The target is dihydrofolate reductase from a Clostridiales bacterium.

Target sequence: MMKAIAAVNSKGYIGKGGDLMYSIREDMKYFASVTRGKTLVMGRKTLLSLPGGKGLKGRTNILLSRTITPEEAKDREVLPVRDVQGLFDLLASRSIPQEEVFVIGGGEIYSLLLPYCDTLYITRVFSDETGEVRFPDIPDDFTLTEGEMQYAGELAFRFDTYAKNR

Starting nanobody, numbered sequentially along the chain: DVQLVESGGGLVQAGGSLGLSCAASGTTSRLRWMGWYRQAPGKQREMVATSETPTYLTYADSAKGRFTISRDNAKNTVYLQMNSLKPEDTAVYYCNYIKAYGTFGSEDYWGQGTQVTVSS

All structures and outcomes here come from computational prediction, not from experiments.

## Mutant 1

What happens when the nanobody takes R30→N in CDR1 and G102→M in CDR3?

Result: The mutant underperforms by a wide margin in silico and cannot be placed reliably on the target. In the starting design, R30 forms a salt bridge with target D19, and the G102 backbone hydrogen-bonds to target S23. Asparagine lacks the charge for that bridge, and methionine may crowd the loop.

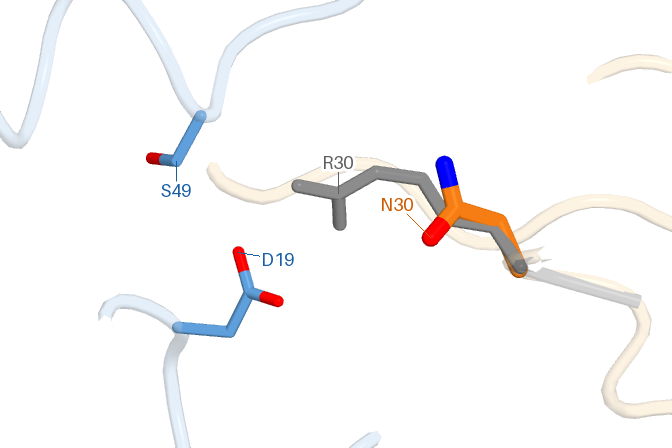
R30→N overlaid on the earlier pose near target D19 and S49, with the old side chain gray, the new one orange and target residues blue. Only one of the repeated predictions is pictured each time, with dashes for its possible hydrogen bonds; the discussion ignores those that don't recur across predictions.

## Mutant 2

How does the design respond to R32→F in CDR1 with A100→D in CDR3?

Result: It underperforms heavily in silico, with no dependable docking. Both original residues only graze target S23, and A100 also brushes target M28. Light contact need not mean spare room: a bulky ring or a charge beside methionine could be costly.

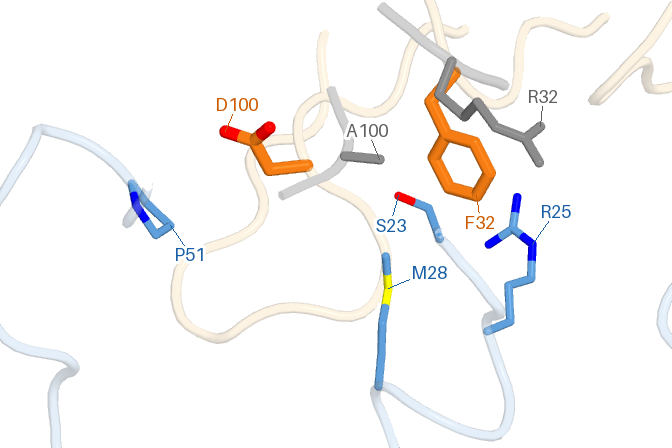
R32→F and A100→D overlaid on the earlier pose near target S23, R25, M28 and P51.

## Mutant 3

What comes of pairing R30→S and W33→F, both in CDR1?

Result: In silico, the pair badly underperforms and leaves the pose uncertain. W33 normally rests against target S23, R25 and M28, a patch that a smaller ring would probably cover less fully. Serine also cannot reproduce the salt bridge to target D19.

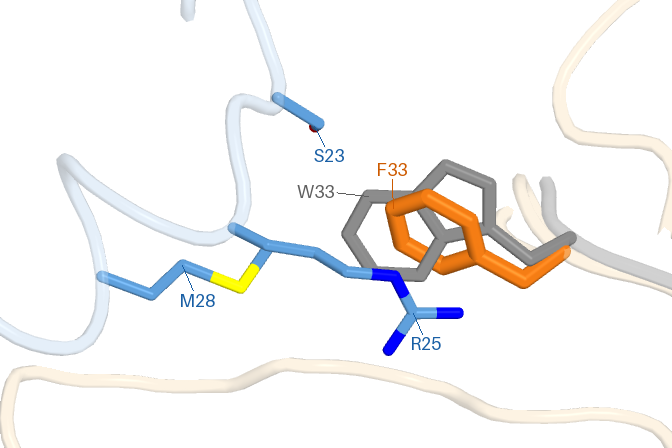
W33→F overlaid on the earlier pose beside target S23, R25 and M28.

## Mutant 4

What if R30→S comes with G102→R instead?

Result: This mutant also underperforms severely in silico. No trustworthy pose emerges to show whether the new arginine compensates for the one removed. Glycine permits backbone shapes that arginine disfavors, which may matter for the hydrogen bond to target S23.

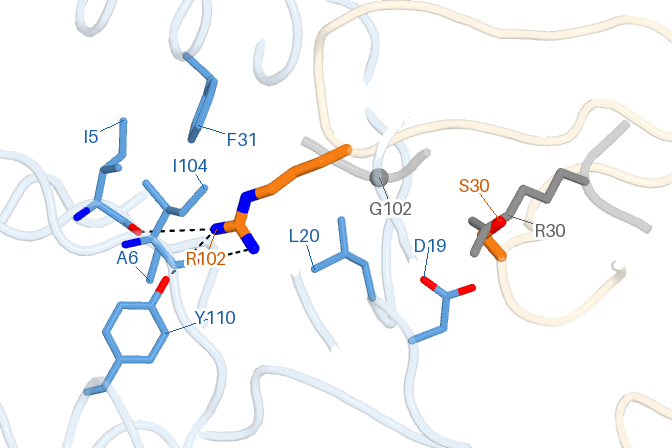
G102→R and R30→S with target residues including D19, L20, F31 and Y110.

## Mutant 5

How do F104→A and S106→Y in CDR3 fare?

Result: They underperform by far in silico, and the binding mode is unresolved. F104 sits among target L20, F31, T46, L50 and I104, a mostly hydrophobic pocket that alanine would leave largely empty. Tyrosine may also be too big where S106 meets target M28.

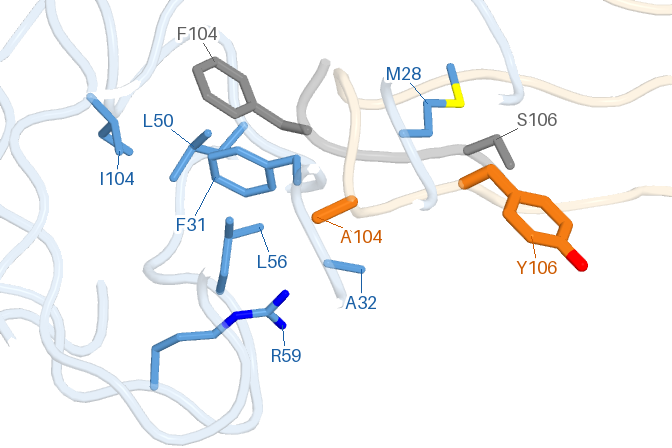
F104→A and S106→Y overlaid on the earlier pose near target M28, F31, L50 and I104.

## Mutant 6

What is the effect of Y101→W with S106→G in CDR3?

Result: The mutant greatly underperforms in silico and finds no convincing placement. Y101 lies against L50 and P51 in a target loop, where aromatic rings can stack well on proline. Tryptophan may fit differently, while glycine removes the side chain next to target M28 and could loosen CDR3.

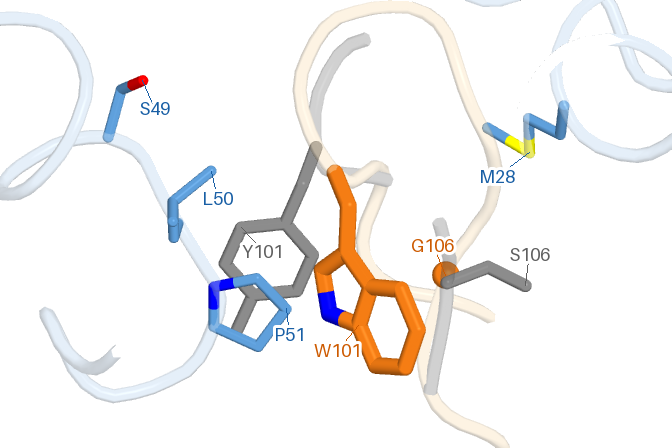
Y101→W and S106→G overlaid on the earlier pose near target M28, L50 and P51.

## Mutant 7

Where do the neighboring mutations G102→V and T103→N lead?

Result: Once more the design underperforms sharply in silico, without a reliable pose. T103 hydrogen-bonds to target D27 and touches target F31. Asparagine offers less nonpolar surface for that ring, and branched valine may restrict the backbone at 102. The starting design remains the working design.

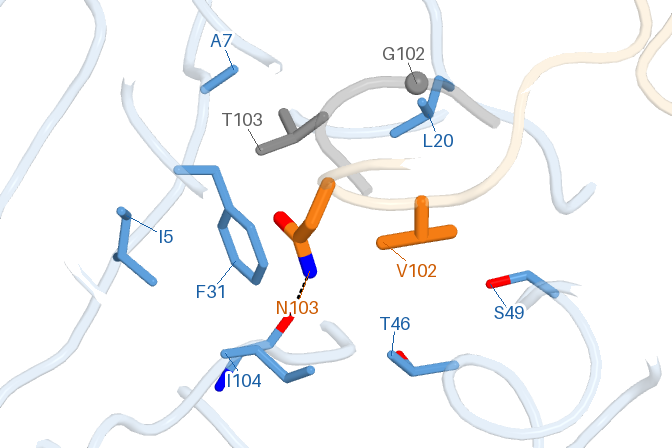
T103→N and G102→V with target residues including I5, L20, F31 and T46.

## Mutant 8

What do A100→V and T103→R do to CDR3?

Result: The mutant outperforms the start in silico and becomes the working design. R103 reaches beyond threonine's contacts to target I5, A6 and L20, forms a salt bridge with target D27, and hydrogen-bonds to target T123 and the A6 backbone. V100 still only skims target S23 and M28. W33 adds target I24, while G102 loses its hydrogen bond. A long, positive side chain in this acid-bearing pocket is the likelier source of the gain, though it is not tested alone.

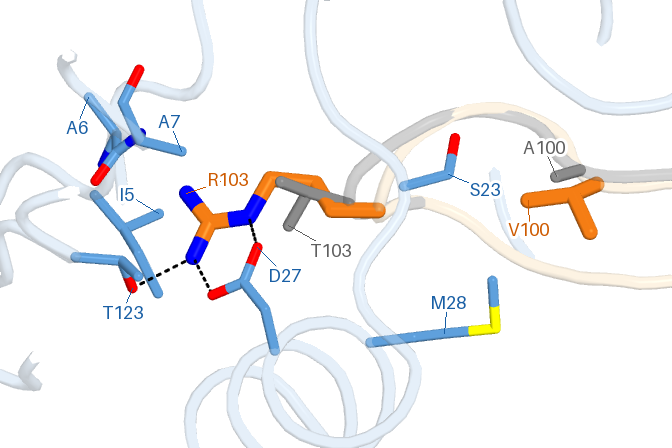
T103→R and A100→V with target I5, A6, S23, D27, M28 and T123.

## Mutant 9

How does R30→S combine with R103→P?

Result: The combination underperforms the working design in silico. S30 keeps a hydrogen bond to target D19 in place of the salt bridge. P103 still touches target L20, D27 and F31, but gives up arginine's polar bonds and its reach to target I5 and A6. Either lost charge could contribute.

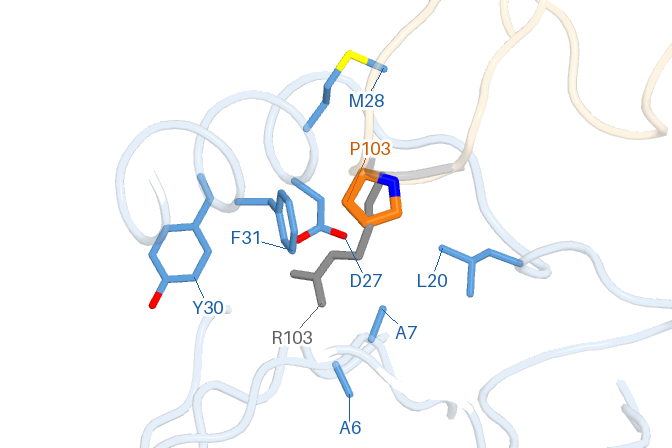
R103→P with target residues including A6, L20, D27 and F31.

## Mutant 10

What follows from E52→D in CDR2 together with R103→K?

Result: This mutant roughly matches the working design in silico and is not carried forward. The shorter D52 preserves the salt bridge that E52 makes with target R25. K103 lies against target D27 and F31 without arginine's hydrogen bonds, suggesting that this network is not essential.

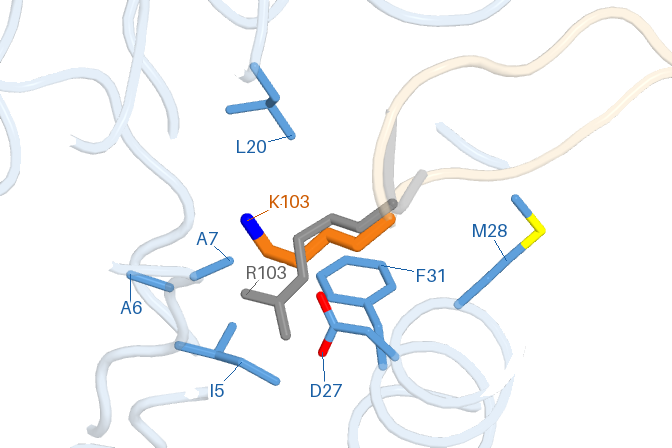
R103→K with target residues including I5, A6, D27 and F31.

## Mutant 11

And if R103→K is paired with W33→F?

Result: Here the design underperforms in silico. F33 retains target R25 but loses target S23, I24 and M28, and K103 keeps only target F31. S106 leaves target M28 as V100 settles against it, and G102 regains its hydrogen bond. Since lysine was tolerated in the previous mutant, the smaller ring at 33 is the stronger suspect.

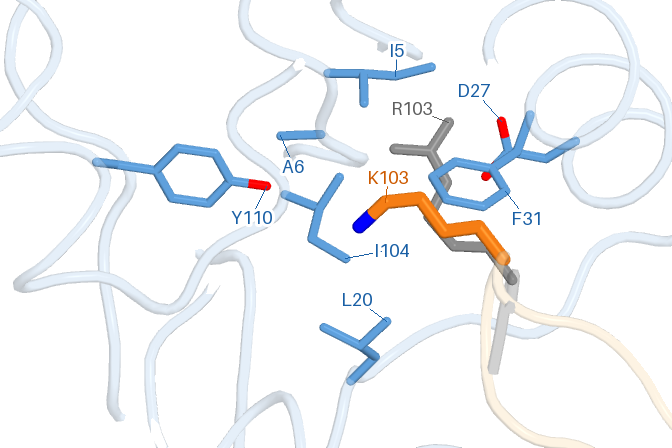
R103→K with target residues including L20, D27, F31 and Y110.

## Mutant 12

What changes with F104→L and G105→Y in CDR3?

Result: The pair underperforms in silico. Leucine holds target L20, F31 and L50 but misses target T46, L56 and I104, all reached by F104 in the working design. Y105 meets target P51 and L56, where glycine only grazed target M28. R103 also loses its hydrogen bond to the target A6 backbone. The added ring apparently cannot offset a less filled pocket, or itself displaces the loop.

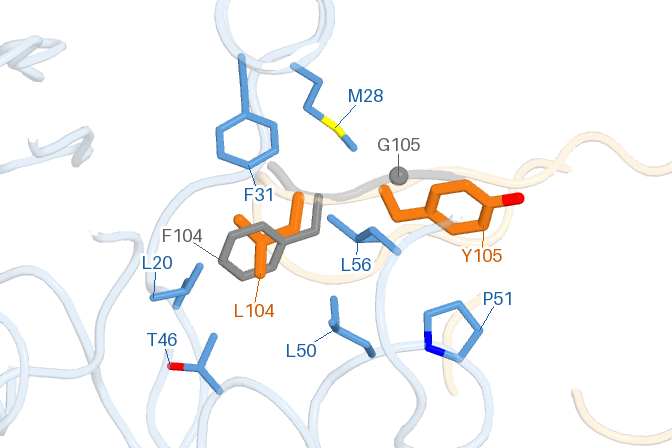
F104→L and G105→Y with target L20, F31, T46, L50, P51 and L56.

## Mutant 13

How does the nanobody do with E52→Q and F104→E?

Result: It underperforms by a large margin in silico. Neutral Q52 loses the salt bridge to target R25. E104 puts a charge among target F31, L50 and L56, where shedding water is probably expensive. A new salt bridge from R32 to target D19 does not rescue the design.

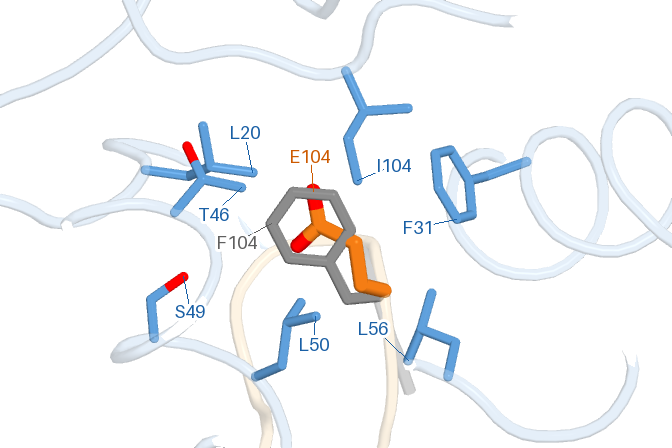
F104→E with target residues including L20, F31, L50 and L56.

## Mutant 14

What about I98→F and Y101→N in CDR3?

Result: In silico, this mutant underperforms drastically, and its position on the target is unclear. I98 has only a glancing contact with target R25, so a larger residue might act through the shape of CDR3. Asparagine removes the ring that covers target L50 and P51.

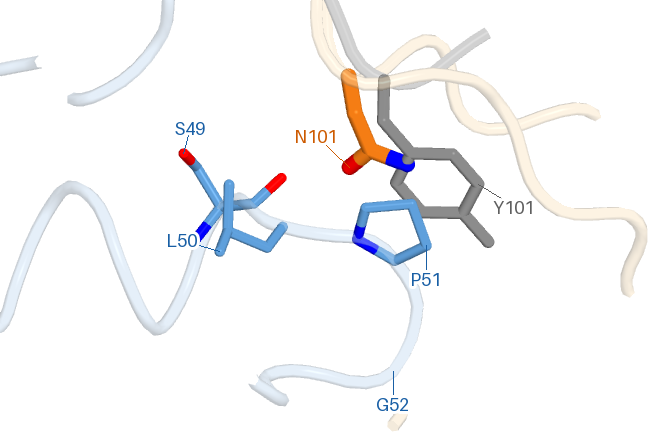
Y101→N with target S49, L50, P51 and G52.

## Mutant 15

How do V100→S and Y101→R compare with the working design?

Result: They underperform steeply in silico. S100 gains a hydrogen bond to target S23, and R101 lies along target S49, L50 and P51. However, R30 trades its salt bridge for a hydrogen bond to the target L20 backbone, and W33 loses target I24 and R25. The new contacts seem to come at the expense of CDR1.

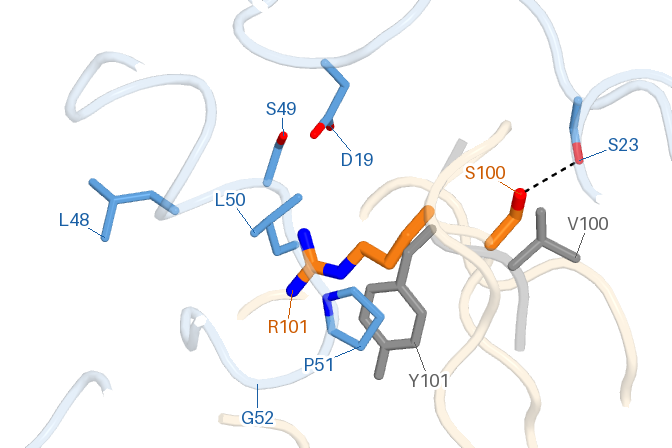
Y101→R and V100→S with target residues including S23, S49, L50 and P51.

## Mutant 16

What results from V100→A alongside G102→R?

Result: The mutant underperforms in silico. A100 merely brushes target M28, and R102 presses against target D19 and L20, in a region glycine approached only lightly. R103 picks up target A7 but loses its packing against target D27 and its hydrogen bond to the A6 backbone. Bulk at 102 may be shifting its neighbor.

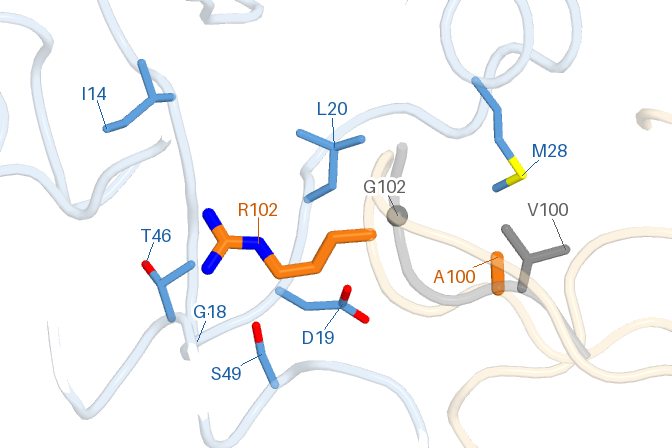
G102→R and V100→A with target residues including D19, L20, M28 and S49.

## Mutant 17

What happens with R32→K in CDR1 and R103→K in CDR3?

Result: The mutant outperforms the working design in silico and replaces it. Neither arginine nor lysine at 32 makes a lasting target contact. K103 lies against target I5, A6 and F31, without arginine's salt bridge or hydrogen bonds. Meanwhile, R30 adds a hydrogen bond to the target S49 backbone, V100 settles on target M28, and G102 again bonds to target S23. These small adjustments may help, but the contacts do not reveal which mutation is responsible.

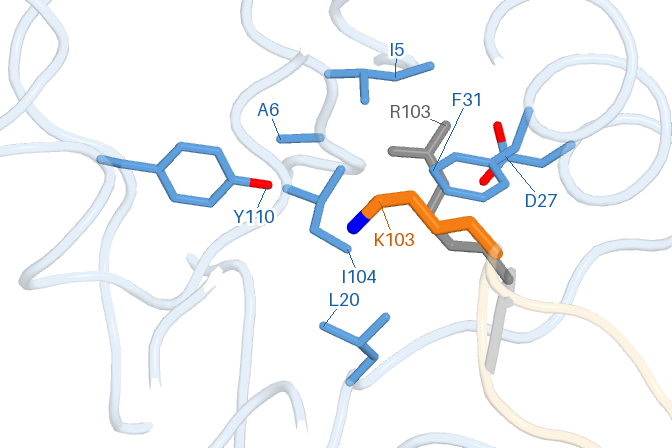
R103→K with target residues including I5, A6, D27 and F31.

## What the target wants

Mutant 17 is the best design overall, carrying R32→K, A100→V and T103→K. It far outperforms the start in silico, although its predicted interface is only moderately confident.

Final sequence: DVQLVESGGGLVQAGGSLGLSCAASGTTSRLKWMGWYRQAPGKQREMVATSETPTYLTYADSAKGRFTISRDNAKNTVYLQMNSLKPEDTAVYYCNYIKVYGKFGSEDYWGQGTQVTVSS

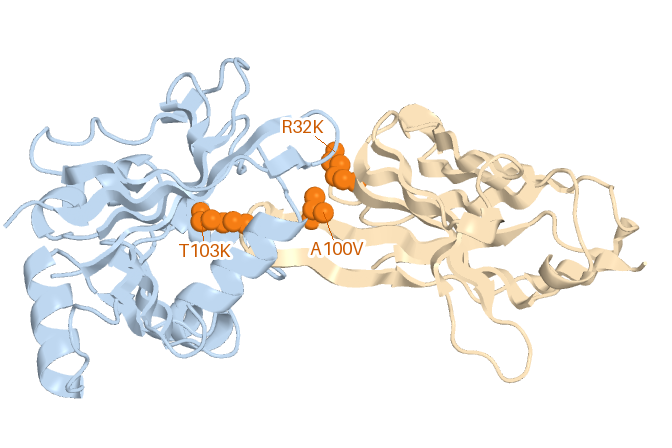
The final complex, with the target pale blue, the binder pale orange and side chains that differ from the start as orange spheres.

Because mutations came in pairs, each preference is an inference. The predictions favor a CDR3 that fills the target's pocket, with phenylalanine at 104 among target L20, F31, L50 and I104. Position 103 suits a long, positive side chain reaching toward target I5 and A6, with lysine or arginine both workable. Nearby, the favored residues are glycine at 102, tyrosine at 101 against target L50 and P51, valine at 100, and serine at 106 beside target M28.

Around the pocket, the predictions favor binder W33 over target S23, R25 and M28, binder R30 opposite target D19, and an acidic residue at 52 opposite target R25. They argue against shrinking or charging position 104, adding bulk at 102, replacing the rings at 33 and 101, or removing the charges at 30 and 52.